Target, a DUF4251 domain-containing protein from Flavobacteriaceae: MKTKLITTMVCLLITSILCGQTKAEERIIKEQSSEKQYLKIKEMVNSGAFRVDVKFVQPMGGSSINRYGDGYYLKISSKTVECNLPYFGEVHTSGYGNGRGIVLDATYENYEVNCKDKKQKIVIKFKANNELENYDIILTVFKNGNSSFSVQSINRNTISYSGKISSIS

Starting nanobody (VHH): QVKLQESGGGLVQPGGSLRLSCASSVPNDDLYEMGWYRQAPGKQRELVAGIIDEGWASYADSVKGRFTISRDDAKNTVFLQMNSLTTEDTAVYYCNALEPSEEEFQNYWGQGTQVTVSS

Co-folded model of the target and the binder:
């Protein structure tokens, strides 16, 4: 009777400890996985060579527009920005209208990276121009690779895009 | 769900000023963009101002130089300072927020606050 009771009590204590350890281990593994995801994103951004493929376009004051698979992108490499982006919105200079895209192949300027580690996101700001327009660009990259960026120009209403970041191999 | 609550609307004389506030149920830093839209009777809702980050604000042409959007992230609040008001600014003003999701933005709207500019 004494031996059976001690064995049962030890088994119950072991199972309770293991169950508590399993929950603590799952929490630690989830935190480490989240930090590992974010570290990979930080490495990708810090490489200075990455691409955001556009899935959705968010015009100022309008509804989101699905452009998934249409080949629109923002690409950063070697101090340059390259993009081909659709535009929907008001243009403030005469001669422009809806559907005139934003095309860049230029050296970017004032490139700033702000790693918001507590929120596990990265905010990137820079300027670029083509011969017609000057653009300010803000890009937010989340740990899962989802990315949102906005393009601002004196000549147009601001427009936003969402998509997925990937490395340039 | 993000909940937005506007305040600060009211009746004001032409040339006067008002300050609108919008409180968010989530930290401002969890949102991509916050902004203000307005709708006058018989008109479509139009953008007034939006803000993504400090120094990253945009304005409709009709309000540039008169209105200023700002944010207070400690209070989870965005503001619209409206100066030099005219009768053309009379409308219901709505707070808007864009929340990033897995594949697209999610839009959230407040209930609106009436601004009336009248003698």
């Amino acid at each position: 009777m004494k031996t059976k009771l001690i064995t049962t009590m030890v088994c119950l204590l072991i199972t309770s400890i293991l169950c508590g350890q399993t929950k603590a281990e799952e929490r630690i593994i989830k935190e480490q996985s989240s930090e590992k995801q974010y570290l990979k994103i930080k490495e990708m951004v810090n490489s200075g060579a990455f691409r955001v493929d556009v899935k959705f376009v968010q015009p100022m004051g309008g509804s989101s527009i699905n452009r998934y698979g249409d080949g629109y992108y923002l690409k950063i490499s070697s101090k340059t920005v390259e993009c081909n982006l659709p535009y929907f919105g008001e243009v403030h200079t005469s001669g422009y209208g809806n559907g005139r895209g934003i095309v860049l192949d230029a050296t970017y300027e004032n490139y700033e990276v702000n790693c918001k580690d507590k929120k596990q996101k990265i905010v990137i700001k820079f300027k670029a121009n083509n011969e017609l327009e000057n653009y300010d660009i803000i890009l937010t990259v989340f740990k899962n690779g989802n990315s949102s960026f906005s393009v601002q120009s004196i000549n147009r209403n601001t427009i936003s895009y969402s998509g997925k970041i990937s490395s340039i191999s | 769900q993000v909940k937005l609550q506007e305040s600060g609307g009211g009746l004001v004389q032409p040339g006067g000023s008002l300050r609108l506030s919008c409180a968010s149920s989530v930290p401002n830093d969890d949102l991509y963009e916050m902004g203000w839209y307005r709708q006058a009777p018989g008109k479509q809702r139009e953008l007034v101002a939006g803000i993504i980050d400090e120094g990253w604000a945009s304005y409709a042409d009709s309000v540039k130089g008169r209105f200023t959007i700002s944010r207070d992230d400690a209070k989870n609040t965005v503001f619209l300072q409206m100066n030099s008001l005219t009768t053309e600014d009379t409308a219901v003003y709505y707070c808007n927020a864009l929340e990033p999701s897995e594949e697209e933005f999610q839009n959230y709207w407040g209930q609106g606050t009436q601004v009336t500019v009248s003698s």

The site lies mostly on the target's strands, including F56, Q58, I138, Q152 and a patch of serines (S148, S150, S160, S162). The target also presents M60 and T158 on loops, and lysines including K119, K121 and K125. Both chains are numbered sequentially, without an antibody scheme.

Every verdict here is a prediction drawn from a modeled interface, so neither structures nor outcomes are measured. Each candidate is made from, and compared with, the best design so far, called the template.

## Candidate 1: CDR2

Is the D53K, S58D variant likely to gain or lose affinity?

Prediction: Likely to lose a great deal. In the template, binder D53 forms a salt bridge with target K125, while binder S58 only grazes the target. The candidate cannot be placed reliably, so contacts cannot explain the loss.

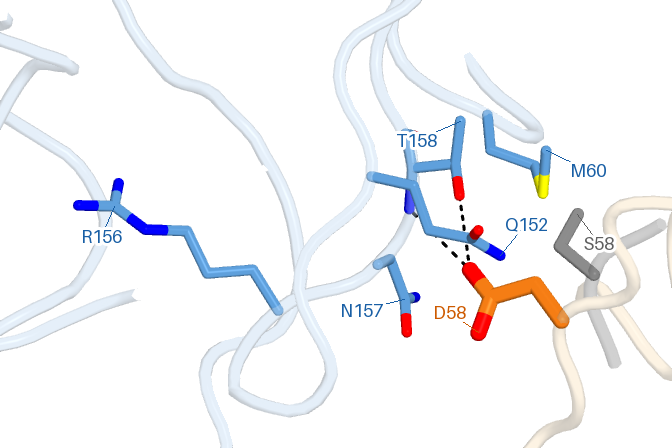
S58D near target M60, N157 and T158, with the old side chain gray, the new one orange and target residues blue. The close-ups each come from a single predicted structure, whose polar contacts are dashed; some don't hold up in repeat predictions, and the text doesn't count them.

## Candidate 2: CDR3

Does F105V leave binding intact?

Prediction: No, it severely impairs binding. The phenylalanine rests against target Q58, S148 and S160, whereas valine hardly reaches the first two. The binder shifts, and its D29 loses a salt bridge to target K121. Valine is probably too small to cover this stretch of sheet.

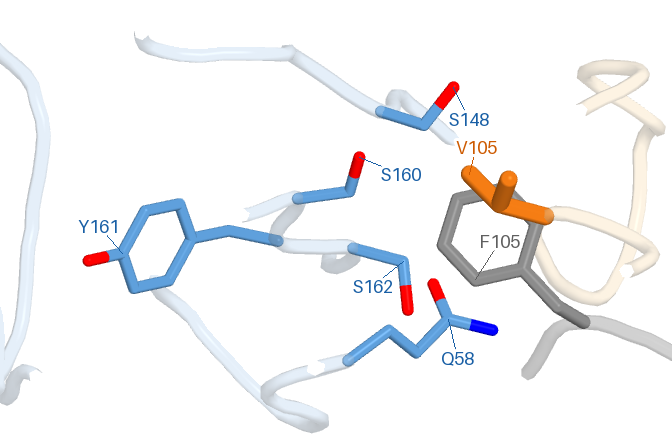
F105V beside target Q58, S148 and S160.

## Candidate 3: CDR3

Is there any binding penalty from P100L with E102G?

Prediction: None; it's a bonus, and this becomes the template. Leucine lies against target F142 as proline does, and glycine keeps the backbone hydrogen bond to target N146. Elsewhere, binder D53, E54 and E103 gain contacts with target K116, K125 and K55, respectively. A more flexible loop may settle better, though neither mutation can take sole credit.

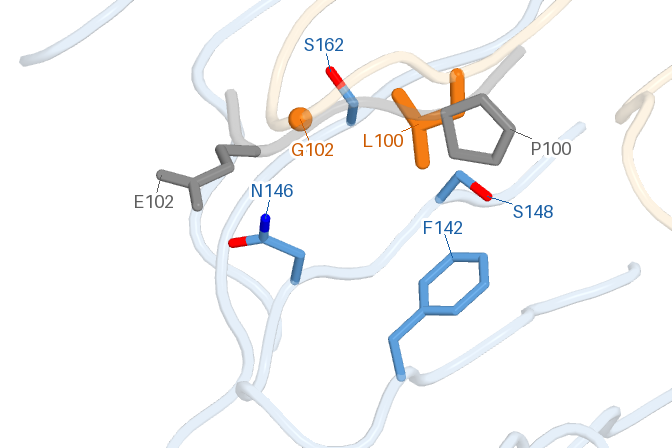
P100L and E102G near target F142 and N146.

## Candidate 4: CDR3

What is the call on L98Y: keep, cut, or indifferent?

Prediction: Cut; modeled binding worsens. Leucine touches target Q58, while tyrosine contacts and hydrogen-bonds to both Q58 and S162. However, the binder moves, breaking its D30 salt bridge to target K119 and its Y37 hydrogen bond to target G61. Accommodating the ring seems to cost more than the new bonds return.

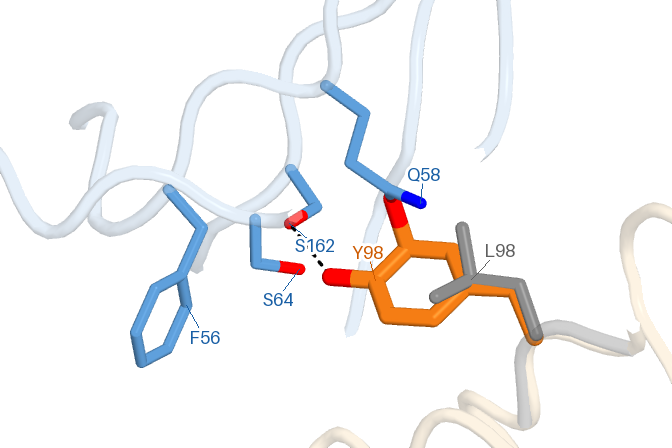
L98Y near target Q58 and S162, with the old binder laid onto the new pose.

## Candidate 5: CDR2 and CDR3

Would you expect I52V, A57L, L98I and G102S to help the binder engage?

Prediction: No, together they should hinder engagement. The positions keep their respective target partners, I138, Q152, Q58 and N146. Binder N107 gains a hydrogen bond to target Q58, and binder D29 loses its salt bridge to target K121. These small changes identify no culprit.

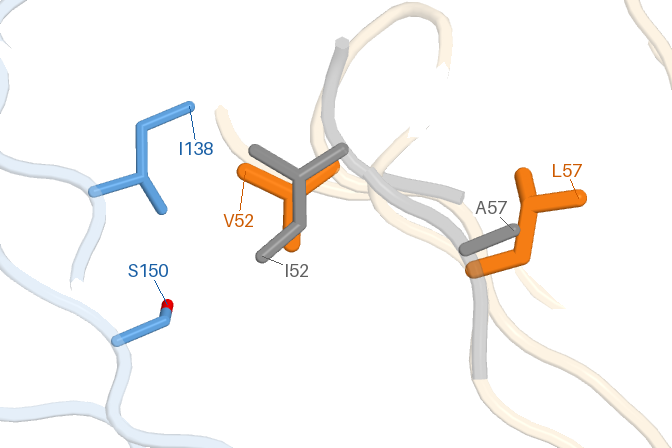
I52V and A57L with target I138 and S150.

## Candidate 6: CDR3

Is the L100V, E103H variant a tighter or looser binder than the template?

Prediction: Neither; expected affinity is about equal, and the template stays. Valine gives up leucine's contact with target F142. Histidine trades glutamate's salt bridge to target K55 for a hydrogen bond, and also reaches target N146, G163 and K164. Gains and losses may cancel.

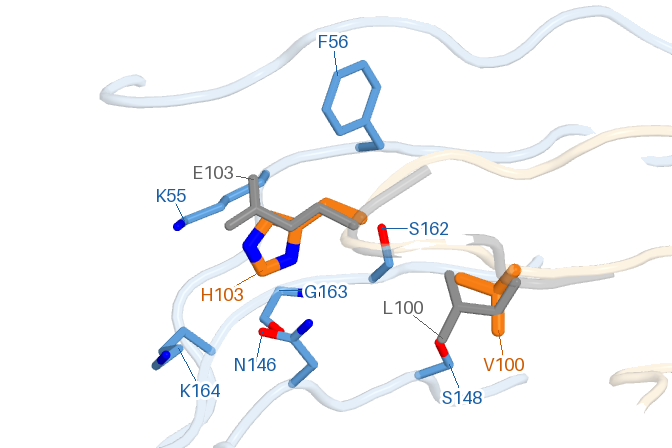
E103H and L100V among target K55, F56, N146 and S148.

## Candidate 7: CDR1 and CDR2

Are D29E and W56L together likely to raise or lower affinity?

Prediction: Likely to lower it sharply. Tryptophan spans target K125, D136, I137, I138, S150, Q152 and T158, of which leucine retains only I138 and Q152. Glutamate at binder position 29 lacks aspartate's salt bridges to target K116 and K121, despite having the same charge. Either mutation could contribute.

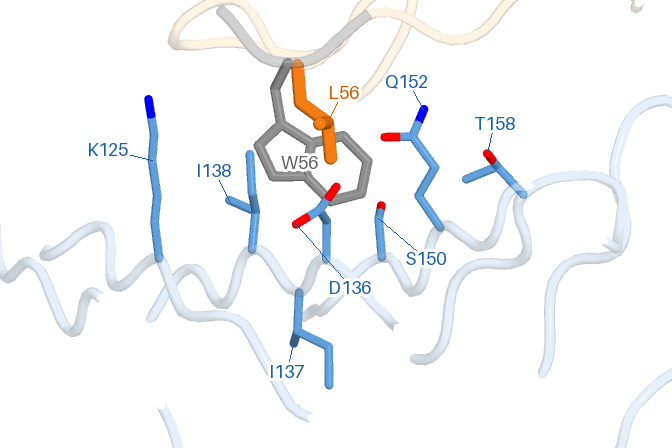
W56L against target K125, D136, I138 and Q152.

## Candidate 8: CDR1

Does binding survive E33D intact?

Prediction: No, it is impaired. Both acids only brush target M60, and binder E54 loses a backbone hydrogen bond to target K125. The contacts do not clearly explain why the shorter side chain fares worse.

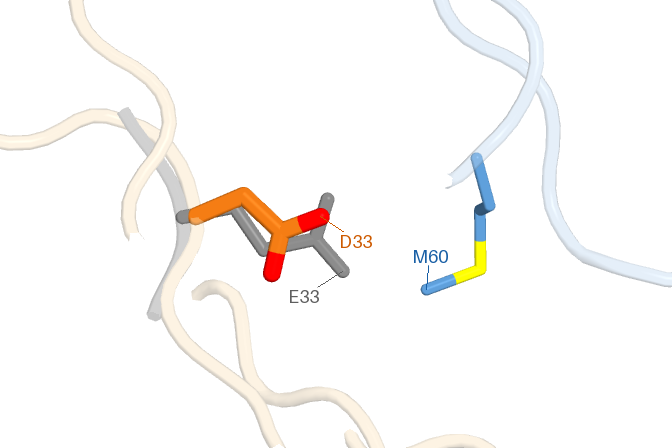
E33D beside target M60.

## Candidate 9: CDR1

Does D30N carry a binding penalty?

Prediction: None, and no bonus either, so it is not carried forward. Aspartate pairs with target K119, whereas neutral asparagine finds no lasting partner. Binder D29 also loses its salt bridge to target K121. These charge pairs apparently add little, perhaps because water competes for them.

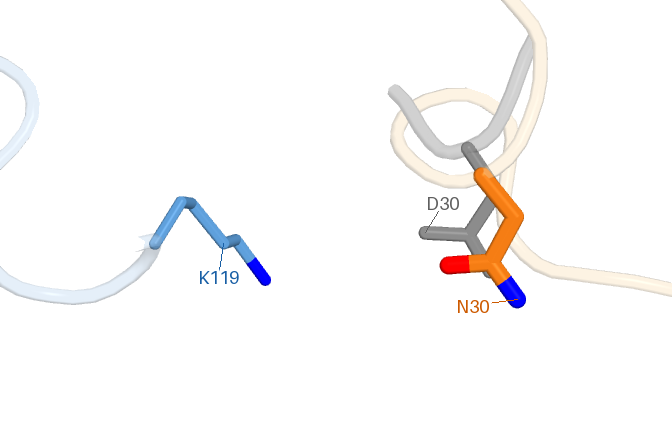
D30N beside target K119.

## Candidate 10: CDR2

Keep, cut, or indifferent: which fits D53I?

Prediction: Indifferent; modeled binding is flat, and the template stands. Isoleucine loses aspartate's salt bridges to target K116 and K125 and makes no stable contact. Neighboring binder E54 picks up target K116 and K121, which may compensate.

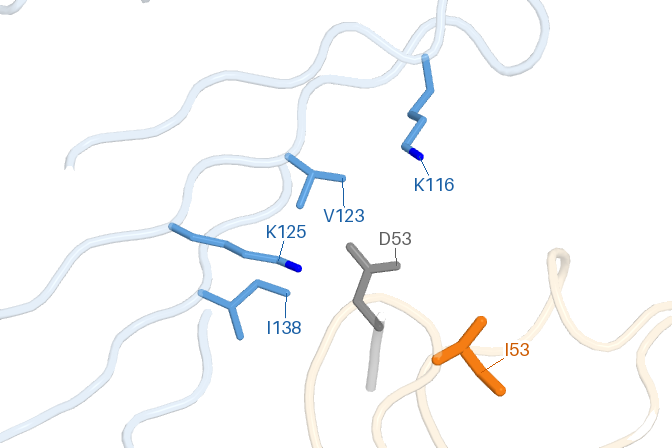
D53I near target K116, V123 and K125.

## Candidate 11: CDR2

Should W56N help the binder engage the target?

Prediction: No, it should hinder engagement greatly. Of the wide target patch under tryptophan, asparagine touches only I138, and binder D29 and D53 lose lysine contacts too. With just one mutation involved, this suggests that a small polar group cannot replace the broad ring surface.

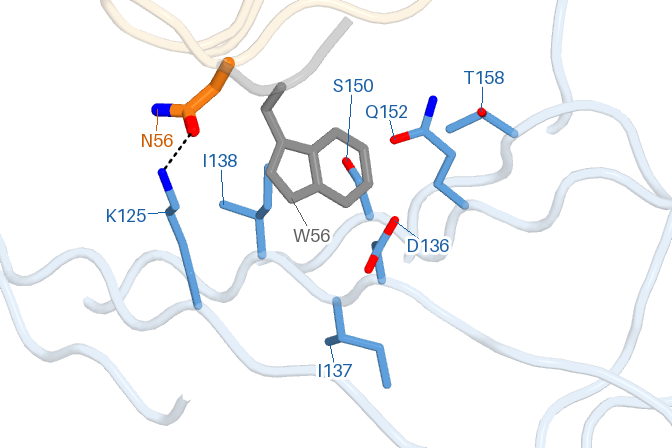
W56N against target D136, I138 and Q152.

## Candidate 12: CDR1

Does Y32H make a tighter or a looser binder?

Prediction: Tighter, and it becomes the template. Tyrosine leans on target S148 and hydrogen-bonds to S150. Histidine hydrogen-bonds to target S148, S150 and S160. Its compact ring, able to donate and accept hydrogen bonds, seems to suit these serines, even though binder D29 and D53 lose some lysine contacts.

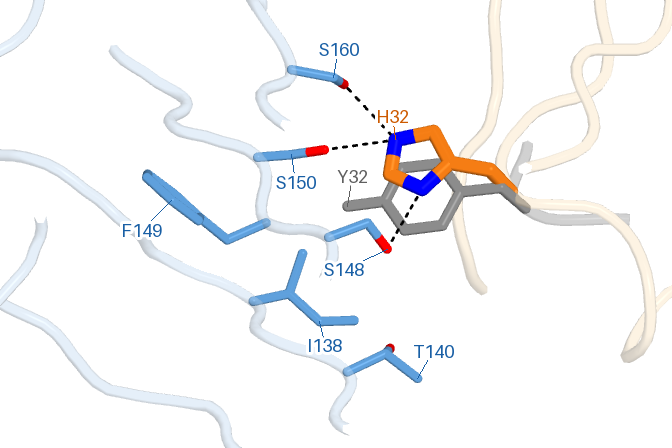
Y32H among target S148, S150 and S160.

## Candidate 13: CDR2

Is the W56F variant likely to gain or lose affinity?

Prediction: Likely neither; affinity probably holds, and the template keeps tryptophan. Both rings cover target K125, D136, I137, I138 and Q152. Set beside leucine and asparagine, this suggests that an aromatic face matters more than tryptophan itself.

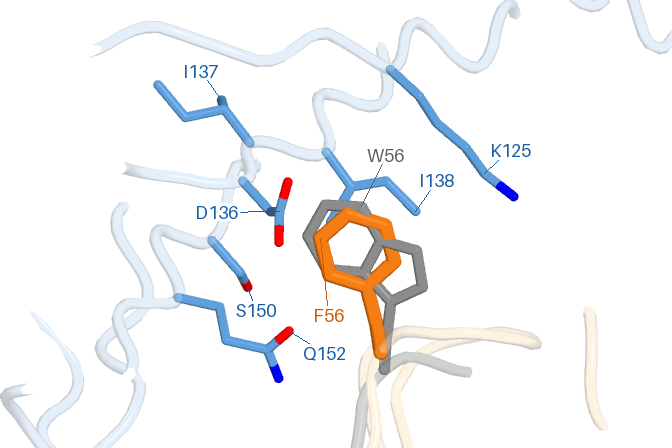
W56F against target K125, I138 and Q152.

## Candidate 14: All three CDRs

Do E33Q, S58D, L98I and E103I leave binding intact?

Prediction: Yes, and they improve it, so all four enter the template. Binder Q33 turns a glancing contact with target M60 into packing and a hydrogen bond to its backbone. Binder D58 settles against target M60, N157 and T158 and hydrogen-bonds to T158, where serine hardly engages.

Binder I98 keeps leucine's contact with target Q58. Binder I103 gives up the salt bridge to target K55 but still touches it, adding F56, N146 and G163. Closer packing plausibly outweighs the loss of binder H32's bonds to target S148 and S150, but the credit belongs to the group.

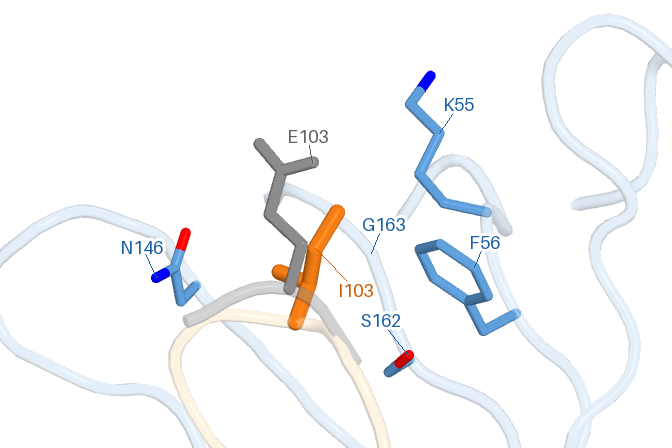
E103I among target K55, F56, N146 and G163.

## Candidate 15: All three CDRs

Any binding penalty from D29E, G50Y, I98H and L100S?

Prediction: Yes, a heavy one. Binder E29 lacks aspartate's salt bridges to target K119 and K121. Unlike glycine, binder Y50 presses on target M60 and hydrogen-bonds to T158, while binder Q33 and I52 lose interactions with M60. Binder H98 still meets target Q58, and binder position 100 remains marginal. Crowding around M60 is possible, but no mutation is isolated.

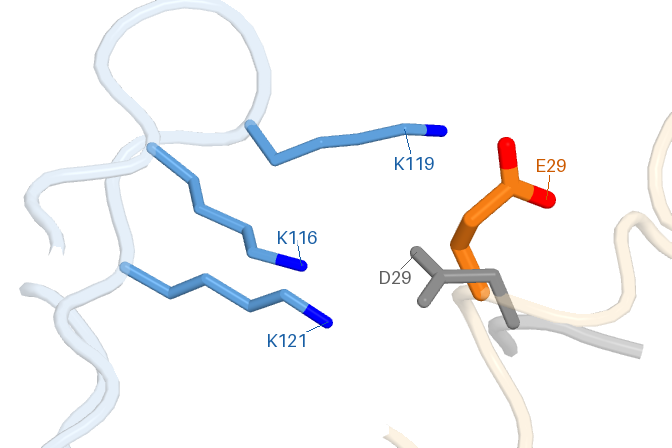
D29E near target K116, K119 and K121.

## Candidate 16: CDR2

What is the call on D53K with G55V: keep, cut, or indifferent?

Prediction: Indifferent; computed binding hardly moves, and the template is unchanged. Aspartate's salt bridge to target K125 disappears, as does glycine's backbone hydrogen bond to target Q152. Neither replacement holds a contact, so both interactions appear dispensable here.

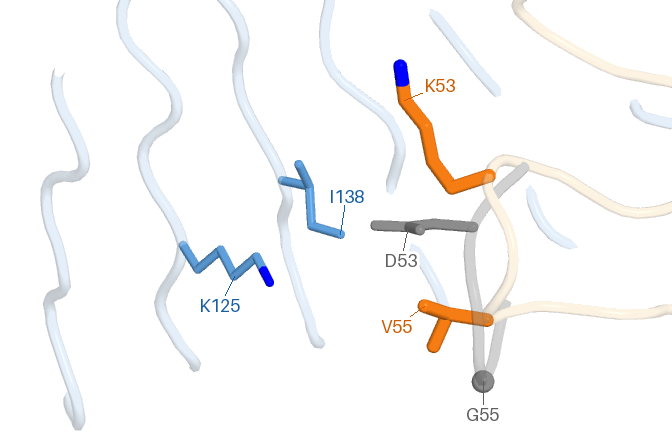
D53K and G55V near target K125 and I138.

## Candidate 17: CDR1 and CDR3

Would you expect Q33E with G102D to help engagement?

Prediction: No, the pair should hinder it. Aspartate hydrogen-bonds to target N146, which glycine only skims. Glutamate, however, loses glutamine's hold on target M60, and binder I52 and L47 lose their packing against target M60 and G61. A neutral amide may suit that loop better, although the two mutations are not separated.

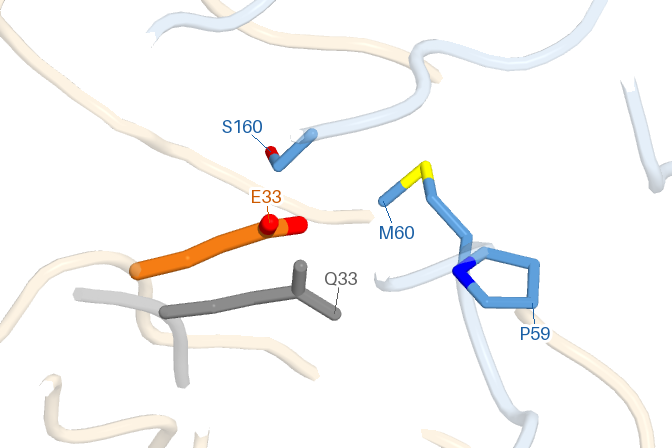
Q33E near target P59, M60 and S160.

## The resulting design

The best design is candidate 14, which carries Y32H, E33Q, S58D, L98I, P100L, E102G and E103I. Its interface is modeled with confidence, and it is predicted to bind far better than the starting nanobody.

Final sequence: QVKLQESGGGLVQPGGSLRLSCASSVPNDDLHQMGWYRQAPGKQRELVAGIIDEGWADYADSVKGRFTISRDDAKNTVFLQMNSLTTEDTAVYYCNAIELSGIEFQNYWGQGTQVTVSS

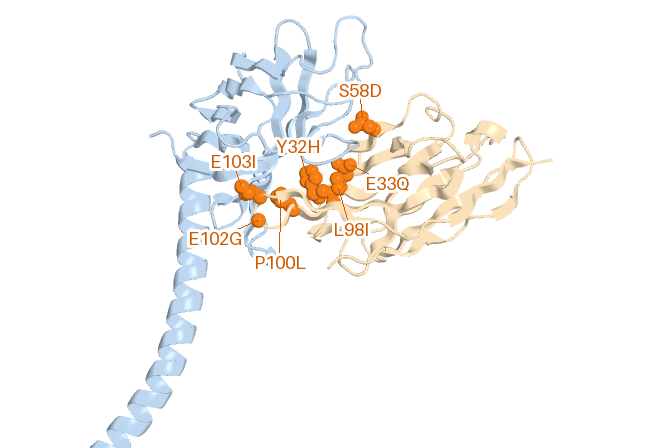
The final complex, with the target pale blue, the binder pale orange and side chains that differ from the start as orange spheres.

## What does this target want from a binder?

The predictions favor aromatic rings at binder positions 56 and 105: tryptophan or phenylalanine over target I138 and Q152, and phenylalanine over target Q58 and S160. They also prefer histidine to tyrosine at binder position 32, facing the serines.

Other preferences emerge only in combination. Binder Q33 and D58 offer hydrogen bonds to target M60 and T158, while I103 brings a hydrophobic side chain to target F56. Binder L100 with G102 is favored as a pair. The salt bridges from binder D30 and D53 each look optional.

The predictions argue against smaller, nonaromatic residues at binder positions 56 and 105, tyrosine at 98 and aspartate at 33. Glutamate at 29 is suspect, though never tested alone. Above all, they favor preserving the aromatic packing and the fit around target M60 over adding hydrogen bonds that disturb them.